Biochemist: How does a binder grip a site made mostly of small nonpolar side chains and loop backbone, with one prominent phenylalanine? That is the problem posed by this cystatin domain-containing protein from Naegleria.

The target sequence is: MKPGSIGNEKQADEEVKQVIEAVKGEVEQKLGKTLQKYEPLKYATQVVAGTNYFVKVDTGDDIVHLRIYVHFSGSKQLHGVKTGETATSPIQHF

The starting minibinder, 88 residues long, is: DSLGLSDEGNEALKRFLRRIISRLKRQVRDALSKVKPGSKDARTYKNILKVLDVLENFLKEPDARVDREFLQIFIDISRYIKKVLASQ

This is the structural model for those sequences.
């Protein structure tokens, strides 16, 4: 995997579950609703000075892609939400 | 953002950068051993080690070429590591 490029898609695992849980409040604020379902399906990573996570998430009534920046200190910030995706939509840079 | 290096030059640069990574990993592991498990500092050092592994693994790939983008990422990470280690 080349640093600076989005890596291969991986199946959701415990790592990405922890990452998206840290920003759930920000996602709900951005979407304007409380989420009853919040299941990561797949994700890809991008090494920068830190790590960007691009995560495909099933919210029950939509498939969204999240971009989350994880600093070396462990802090996690939601940097983008892309709505109206599908279960088969590829993860792409946004 | 090619650096215009020959294959020989690119391999020499890859070896040089891997030596730097090895030294940084040793320094970070030493710092990690001196802090409280589960602390903020311990998490930071572990996260740094994960990223250093990614850089190292890329540089071990036979077909990998070092370009300007990679060098900038490498420099930024190295500077951050040196800053963090100096604050100990």

Structural biologist: The binder lays its second and third helices against three parts of the target: the N-terminus around Pro3, the stretch from Val47 to Gly50, and His71 with Phe72. All structures and binding changes here are computed predictions, not measurements.

Biochemist: Take the binder's isoleucine 73 to tyrosine. The isoleucine, in helix 3, rests on target Pro3 and Val48. Improvement or regression?

Structural biologist: A predicted regression. The model cannot place this variant reliably, so I can only infer that the ring is too bulky there.

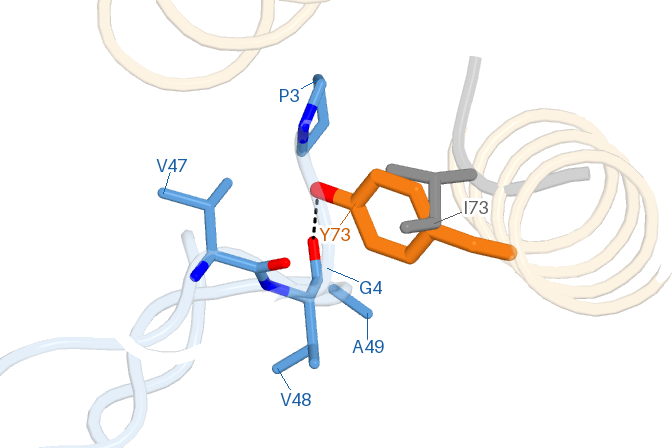
Isoleucine 73 to tyrosine, with the old side chain gray, the new one orange, and target residues including Pro3 and Val48 blue. Here and below, any dashes link polar atoms that lie close in one sampled model; the text goes by what most predictions agree on, which may be fewer bonds.

Biochemist: Is threonine 44 to valine with isoleucine 73 to arginine an upgrade? Thr44, in helix 2, touches target Phe72, while Ile73 meets target Pro3 and Val48.

Structural biologist: No, a predicted downgrade, with no dependable pose. A charge probably suits that nonpolar patch poorly, though either substitution could be responsible.

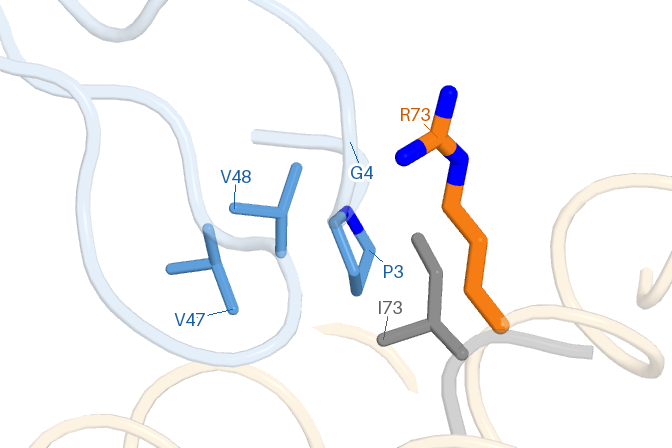
Isoleucine 73 to arginine, near target Pro3 and Val48.

Biochemist: Binder Ile48 leans on target Phe72, and binder Phe70 on target Pro3. Does isoleucine 48 to lysine with phenylalanine 70 to methionine tighten or loosen the complex?

Structural biologist: It loosens the modelled complex and leaves the geometry uncertain. Both target rings plausibly lose a well-fitting nonpolar partner.

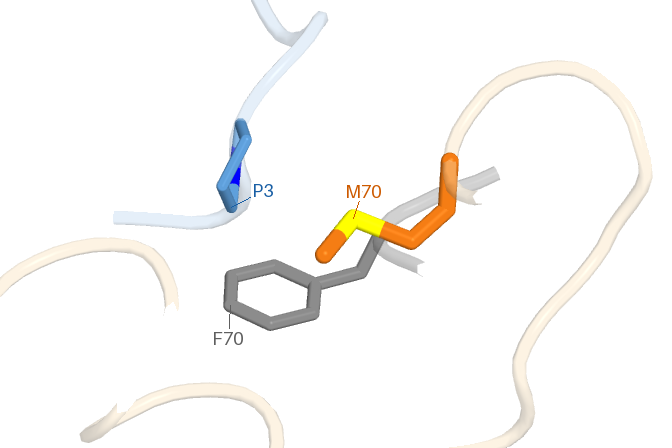
Phenylalanine 70 to methionine, beside target Pro3.

Biochemist: Does valine 51 to asparagine enhance binding? The valine sits in helix 2, against target Phe72.

Structural biologist: Yes, predicted binding improves greatly, and this becomes the working design. Asn51 keeps that contact and adds a hydrogen bond to the backbone of target Gly50. The likely advantage is a compact amide that satisfies loop backbone, which valine's side chain cannot do.

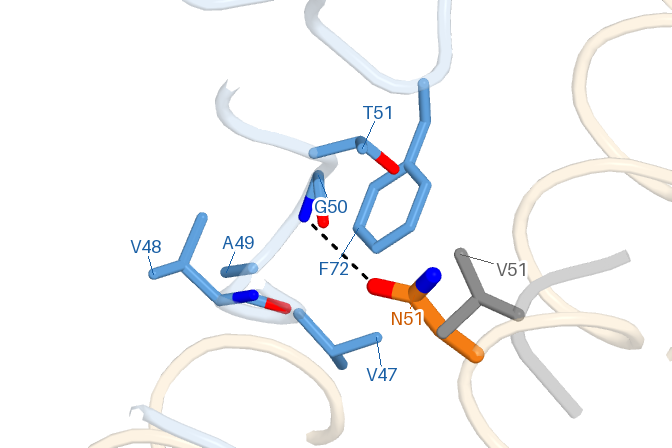
Valine 51 to asparagine, with target Gly50 and Phe72.

Biochemist: Next come phenylalanine 58 to tryptophan and isoleucine 73 to glutamine. Phe58 covers target Lys2 and Pro3, and Ile73 target Pro3 and Val48. Improvement or regression over the working design?

Structural biologist: A large predicted regression, without a trustworthy pose. Polar glutamine may be a poor replacement on that greasy surface, but the pair does not isolate it.

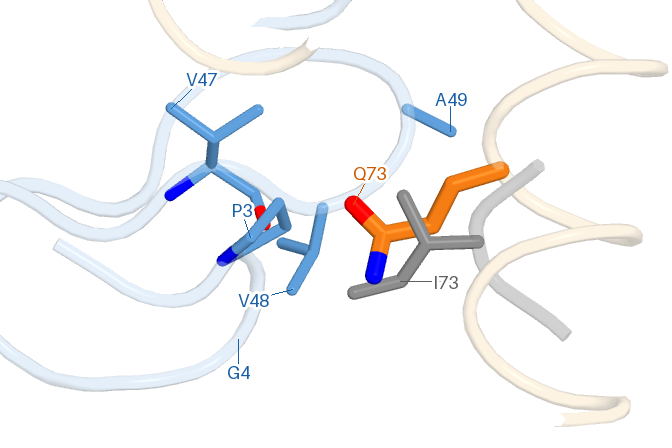
Isoleucine 73 to glutamine, near target Pro3 and Val48.

Biochemist: Is leucine 55 to tyrosine with aspartate 76 to glutamate an upgrade? Leu55 contacts target Pro3, while Asp76 only grazes target Ala49.

Structural biologist: No, a computed downgrade. Tyr55 touches target Pro3 and Val47 and hydrogen-bonds to the target's Val48 backbone. Glu76 settles against target Ala49, but binder Ile77 loses its contact there. Perhaps the added contacts come at the expense of better nonpolar packing.

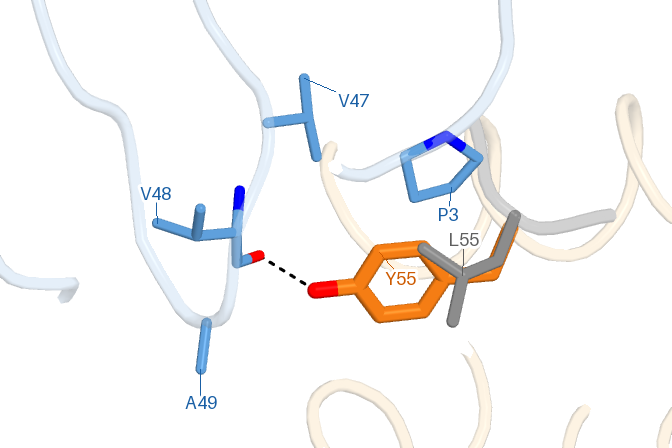
Leucine 55 to tyrosine, with target Pro3, Val47 and Val48.

Biochemist: Binder Asn51 bonds to target Gly50 and touches target Phe72, and binder Leu55 meets target Pro3. Does asparagine 51 to phenylalanine with leucine 55 to methionine tighten or loosen things?

Structural biologist: It loosens the modelled complex sharply. No reliable pose emerges, but a phenylalanine side chain cannot make that backbone hydrogen bond, which probably contributes.

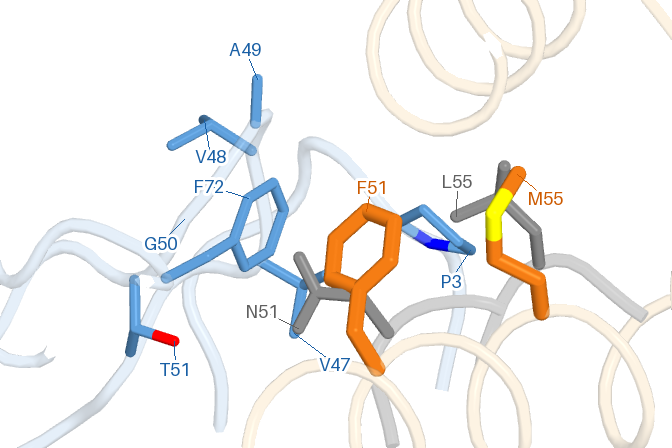
Asparagine 51 to phenylalanine and leucine 55 to methionine, with target Pro3, Gly50 and Phe72.

Biochemist: Does aspartate 67 to glutamate enhance binding? This loop residue forms a salt bridge with target Lys2.

Structural biologist: No, predicted binding is essentially unaltered, so Asp67 stays. Glutamate makes the same bridge, suggesting that the flexible lysine accommodates either length.

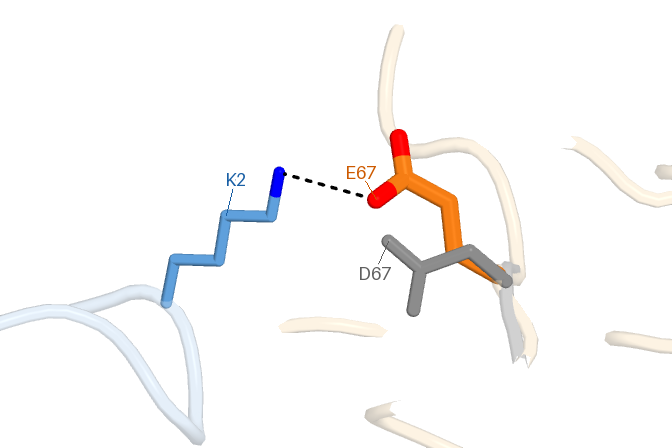
Aspartate 67 to glutamate, beside target Lys2.

Biochemist: What about valine 54 to isoleucine with glutamate 61 to methionine? In the working design, Val54 rests on target Val47, and Glu61, in a loop, just brushes target Met1. Improvement or regression?

Structural biologist: A large regression in the model. Ile54 still meets target Val47, and Met61 finds no steady partner. Those contacts do not explain so big a loss.

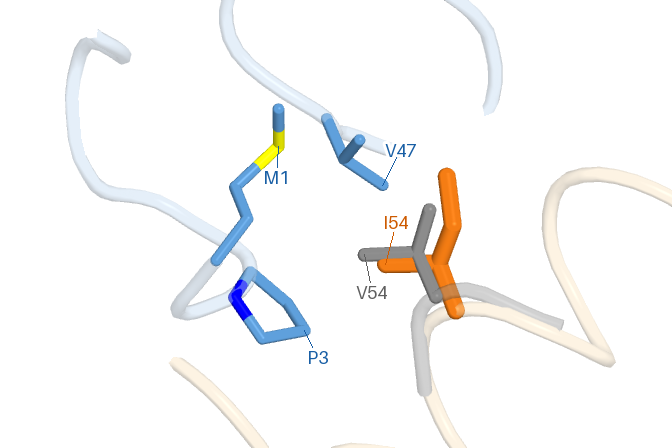
Valine 54 to isoleucine, with target Met1, Pro3 and Val47.

Biochemist: Is asparagine 51 to lysine with isoleucine 77 to phenylalanine an upgrade? Asn51 engages target Gly50 and Phe72, and Ile77, in helix 3, lies against target Ala49 and Phe72.

Structural biologist: No, a steep predicted downgrade, and the placement is uncertain. Both replacements are larger, so crowding may compound the loss of the amide.

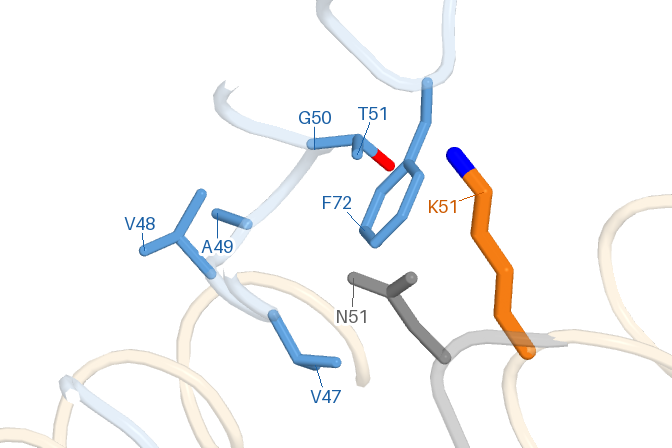
Asparagine 51 to lysine, near target Gly50 and Phe72.

Biochemist: Does isoleucine 48 to methionine with phenylalanine 70 to threonine tighten or loosen the complex? The originals touch target Phe72 and Pro3, respectively.

Structural biologist: It loosens the modelled complex greatly. Met48 still reaches target Phe72, and binder Ile77 picks up target Val48, but Thr70 only skims target Lys2 and Pro3. Aromatic rings stack well on proline, so losing that one is the likelier cause, though it is not isolated.

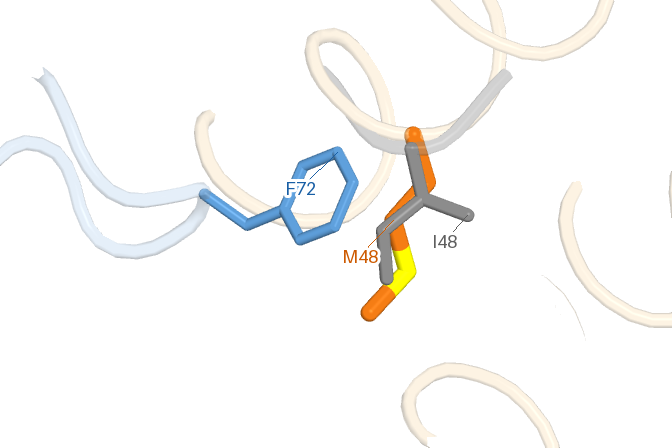
Isoleucine 48 to methionine, beside target Phe72.

Biochemist: Binder Val54 contacts target Val47, and binder Glu69 lies against target Gly4. Does valine 54 to leucine with glutamate 69 to leucine enhance binding?

Structural biologist: No, expected binding falls a long way, with no credible pose. Both variants that enlarge position 54 fare badly, hinting at limited room, but each carries a second substitution.

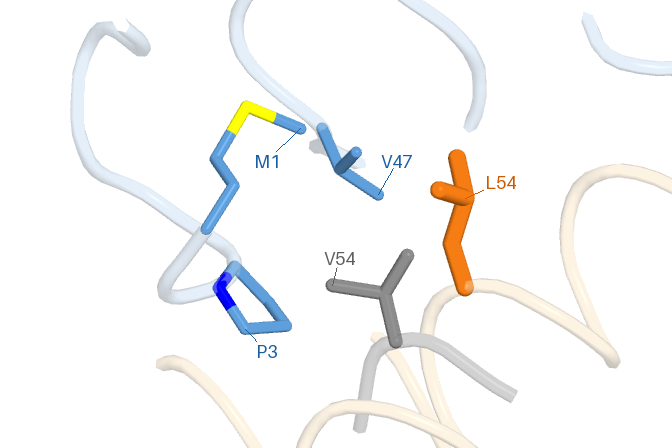
Valine 54 to leucine, with target Met1, Pro3 and Val47.

Biochemist: Consider asparagine 47 to aspartate. This helix 2 asparagine touches target Phe72 and hydrogen-bonds to its backbone. Improvement or regression?

Structural biologist: A predicted regression. Asp47 keeps the packing but loses the bond, although binder Thr44 now bonds to that backbone and binder Asn51 reaches target Val47. A negative charge may be unwelcome beside a backbone carbonyl and an aromatic ring.

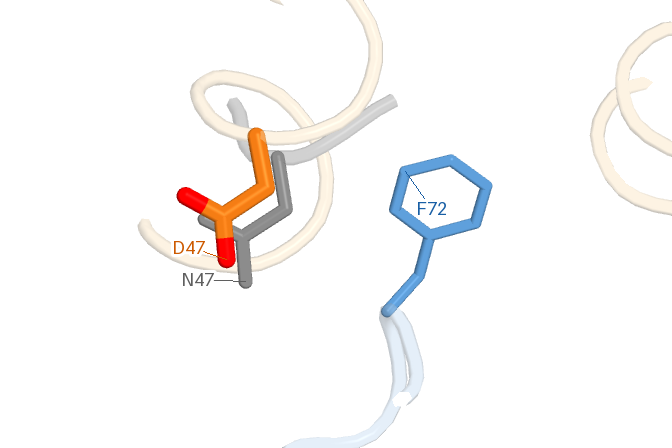
Asparagine 47 to aspartate, beside target Phe72.

Biochemist: Is phenylalanine 70 to arginine with tyrosine 80 to serine an upgrade? Phe70 sits on target Pro3, and Tyr80 spans target His71 and Phe72.

Structural biologist: No, a major computed downgrade. Arg70 touches target Lys2 and Pro3 and bonds to the proline's backbone, but brings its positive charge close to the lysine's. Ser80 retains only target Phe72. The binder also loses its Asp67 salt bridge and the packing of Asn47 and Glu69, while Val54 and Ile77 gain target Met1 and Val48, respectively. Repulsion and lost aromatic surface probably outweigh those gains.

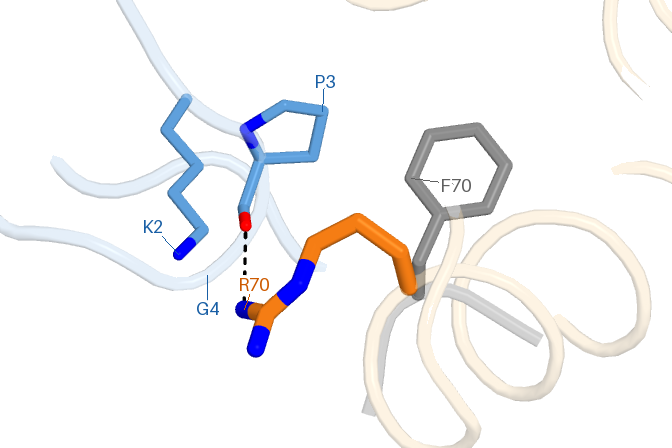
Phenylalanine 70 to arginine, with target Lys2, Pro3 and Gly4.

Biochemist: Now pair asparagine 51 to lysine with leucine 55 to phenylalanine, replacing the partner of target Gly50 and Phe72 and a partner of target Pro3. Tighter or looser?

Structural biologist: Much looser in the model, with no settled arrangement. Every variant replacing Asn51 suffers badly, which fits a need for its short amide, although none changes it alone.

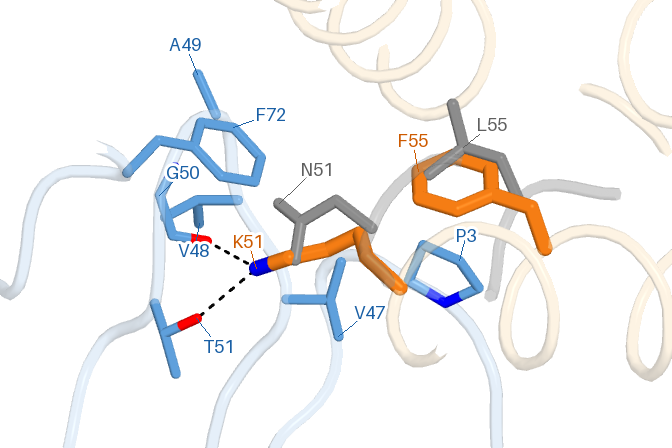
Asparagine 51 to lysine and leucine 55 to phenylalanine, with target Pro3, Gly50 and Phe72.

Biochemist: Does asparagine 47 to serine enhance binding? Again, the asparagine both touches target Phe72 and bonds to its backbone.

Structural biologist: No, predicted binding is about the same, and Asn47 stays. Serine keeps the packing without the hydrogen bond. That bond therefore looks dispensable, and aspartate's penalty more likely comes from its charge.

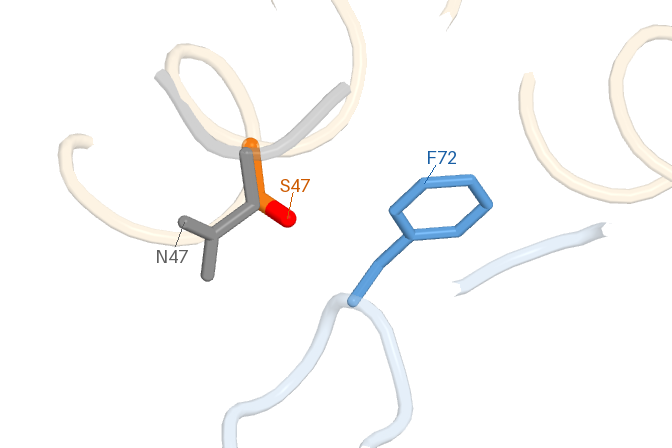
Asparagine 47 to serine, beside target Phe72.

Biochemist: Take phenylalanine 58 to tryptophan with glutamate 69 to arginine. Phe58 covers target Lys2 and Pro3, and Glu69 meets target Gly4. Improvement or regression?

Structural biologist: A predicted improvement, and both substitutions join the working design. Trp58 covers target Met1 as well as Lys2 and Pro3, while Arg69 stays against target Gly4. The broader ring plausibly helps, but the credit belongs to the pair. It also casts more suspicion on Gln73 in the earlier tryptophan variant.

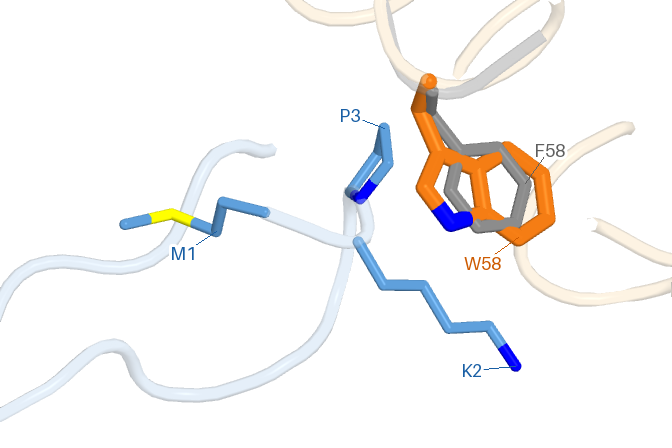
Phenylalanine 58 to tryptophan, with target Met1, Lys2 and Pro3.

Biochemist: On this new background, is leucine 55 to tyrosine with aspartate 76 to glutamate an upgrade? Leu55 still touches target Pro3, and Asp76 hardly reaches target Ala49.

Structural biologist: No, again a predicted downgrade. Tyr55 adds target Val47 and a bond to the target's Val48 backbone, and Glu76 gains target Ala49 as binder Ile77 loses it. The repetition suggests that this exchange of contacts is itself unfavorable.

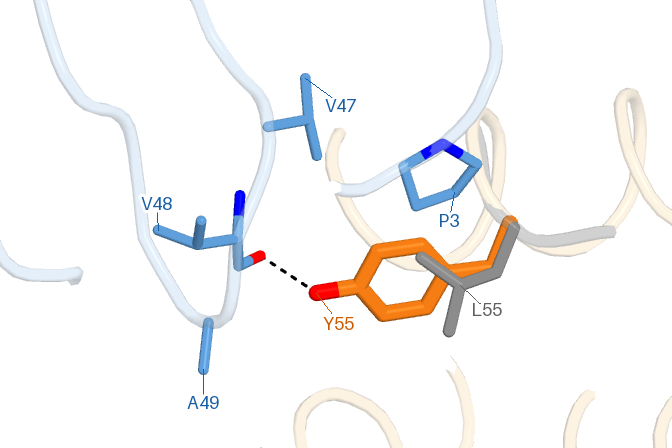
Leucine 55 to tyrosine, with target Pro3, Val47, Val48 and Ala49.

Biochemist: Which design comes out best overall?

Structural biologist: The one carrying valine 51 to asparagine, phenylalanine 58 to tryptophan and glutamate 69 to arginine. It is predicted to bind far better than the start, and in its confidently modelled interface Asn51 bonds to the backbone of both target Val48 and Gly50.

Its sequence is: DSLGLSDEGNEALKRFLRRIISRLKRQVRDALSKVKPGSKDARTYKNILKNLDVLENWLKEPDARVDRRFLQIFIDISRYIKKVLASQ

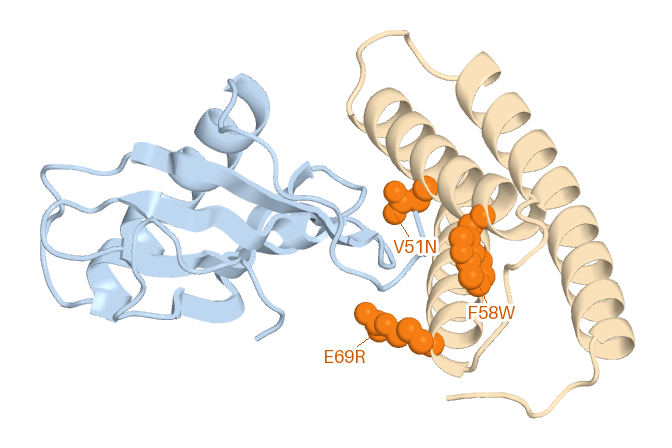
The whole final complex, with the target pale blue, the binder pale orange, and side chains that differ from the start as orange spheres.

Biochemist: So what does this target want from a binder?

Structural biologist: Most clearly, the predictions favor a short neutral amide at binder position 51, bonding to the target's loop backbone. Around it they favor fitted nonpolar packing: Leu55, Phe70 and Ile73 on target Pro3, compact Val54 on target Val47, and Ile48, Ile77 and Tyr80 around target Phe72. At the target's N-terminus they favor Trp58 together with Arg69, and either acid at 67 serves to pair with target Lys2. Binder position 47 accepts neutral asparagine or serine.

They argue against negative charge at binder position 47, bulky or polar replacements at 73, losing the ring at 70, and larger side chains at 51, 54 or 55, though much of that rests on paired substitutions. An extra hydrogen bond seems to pay when the packing around it survives.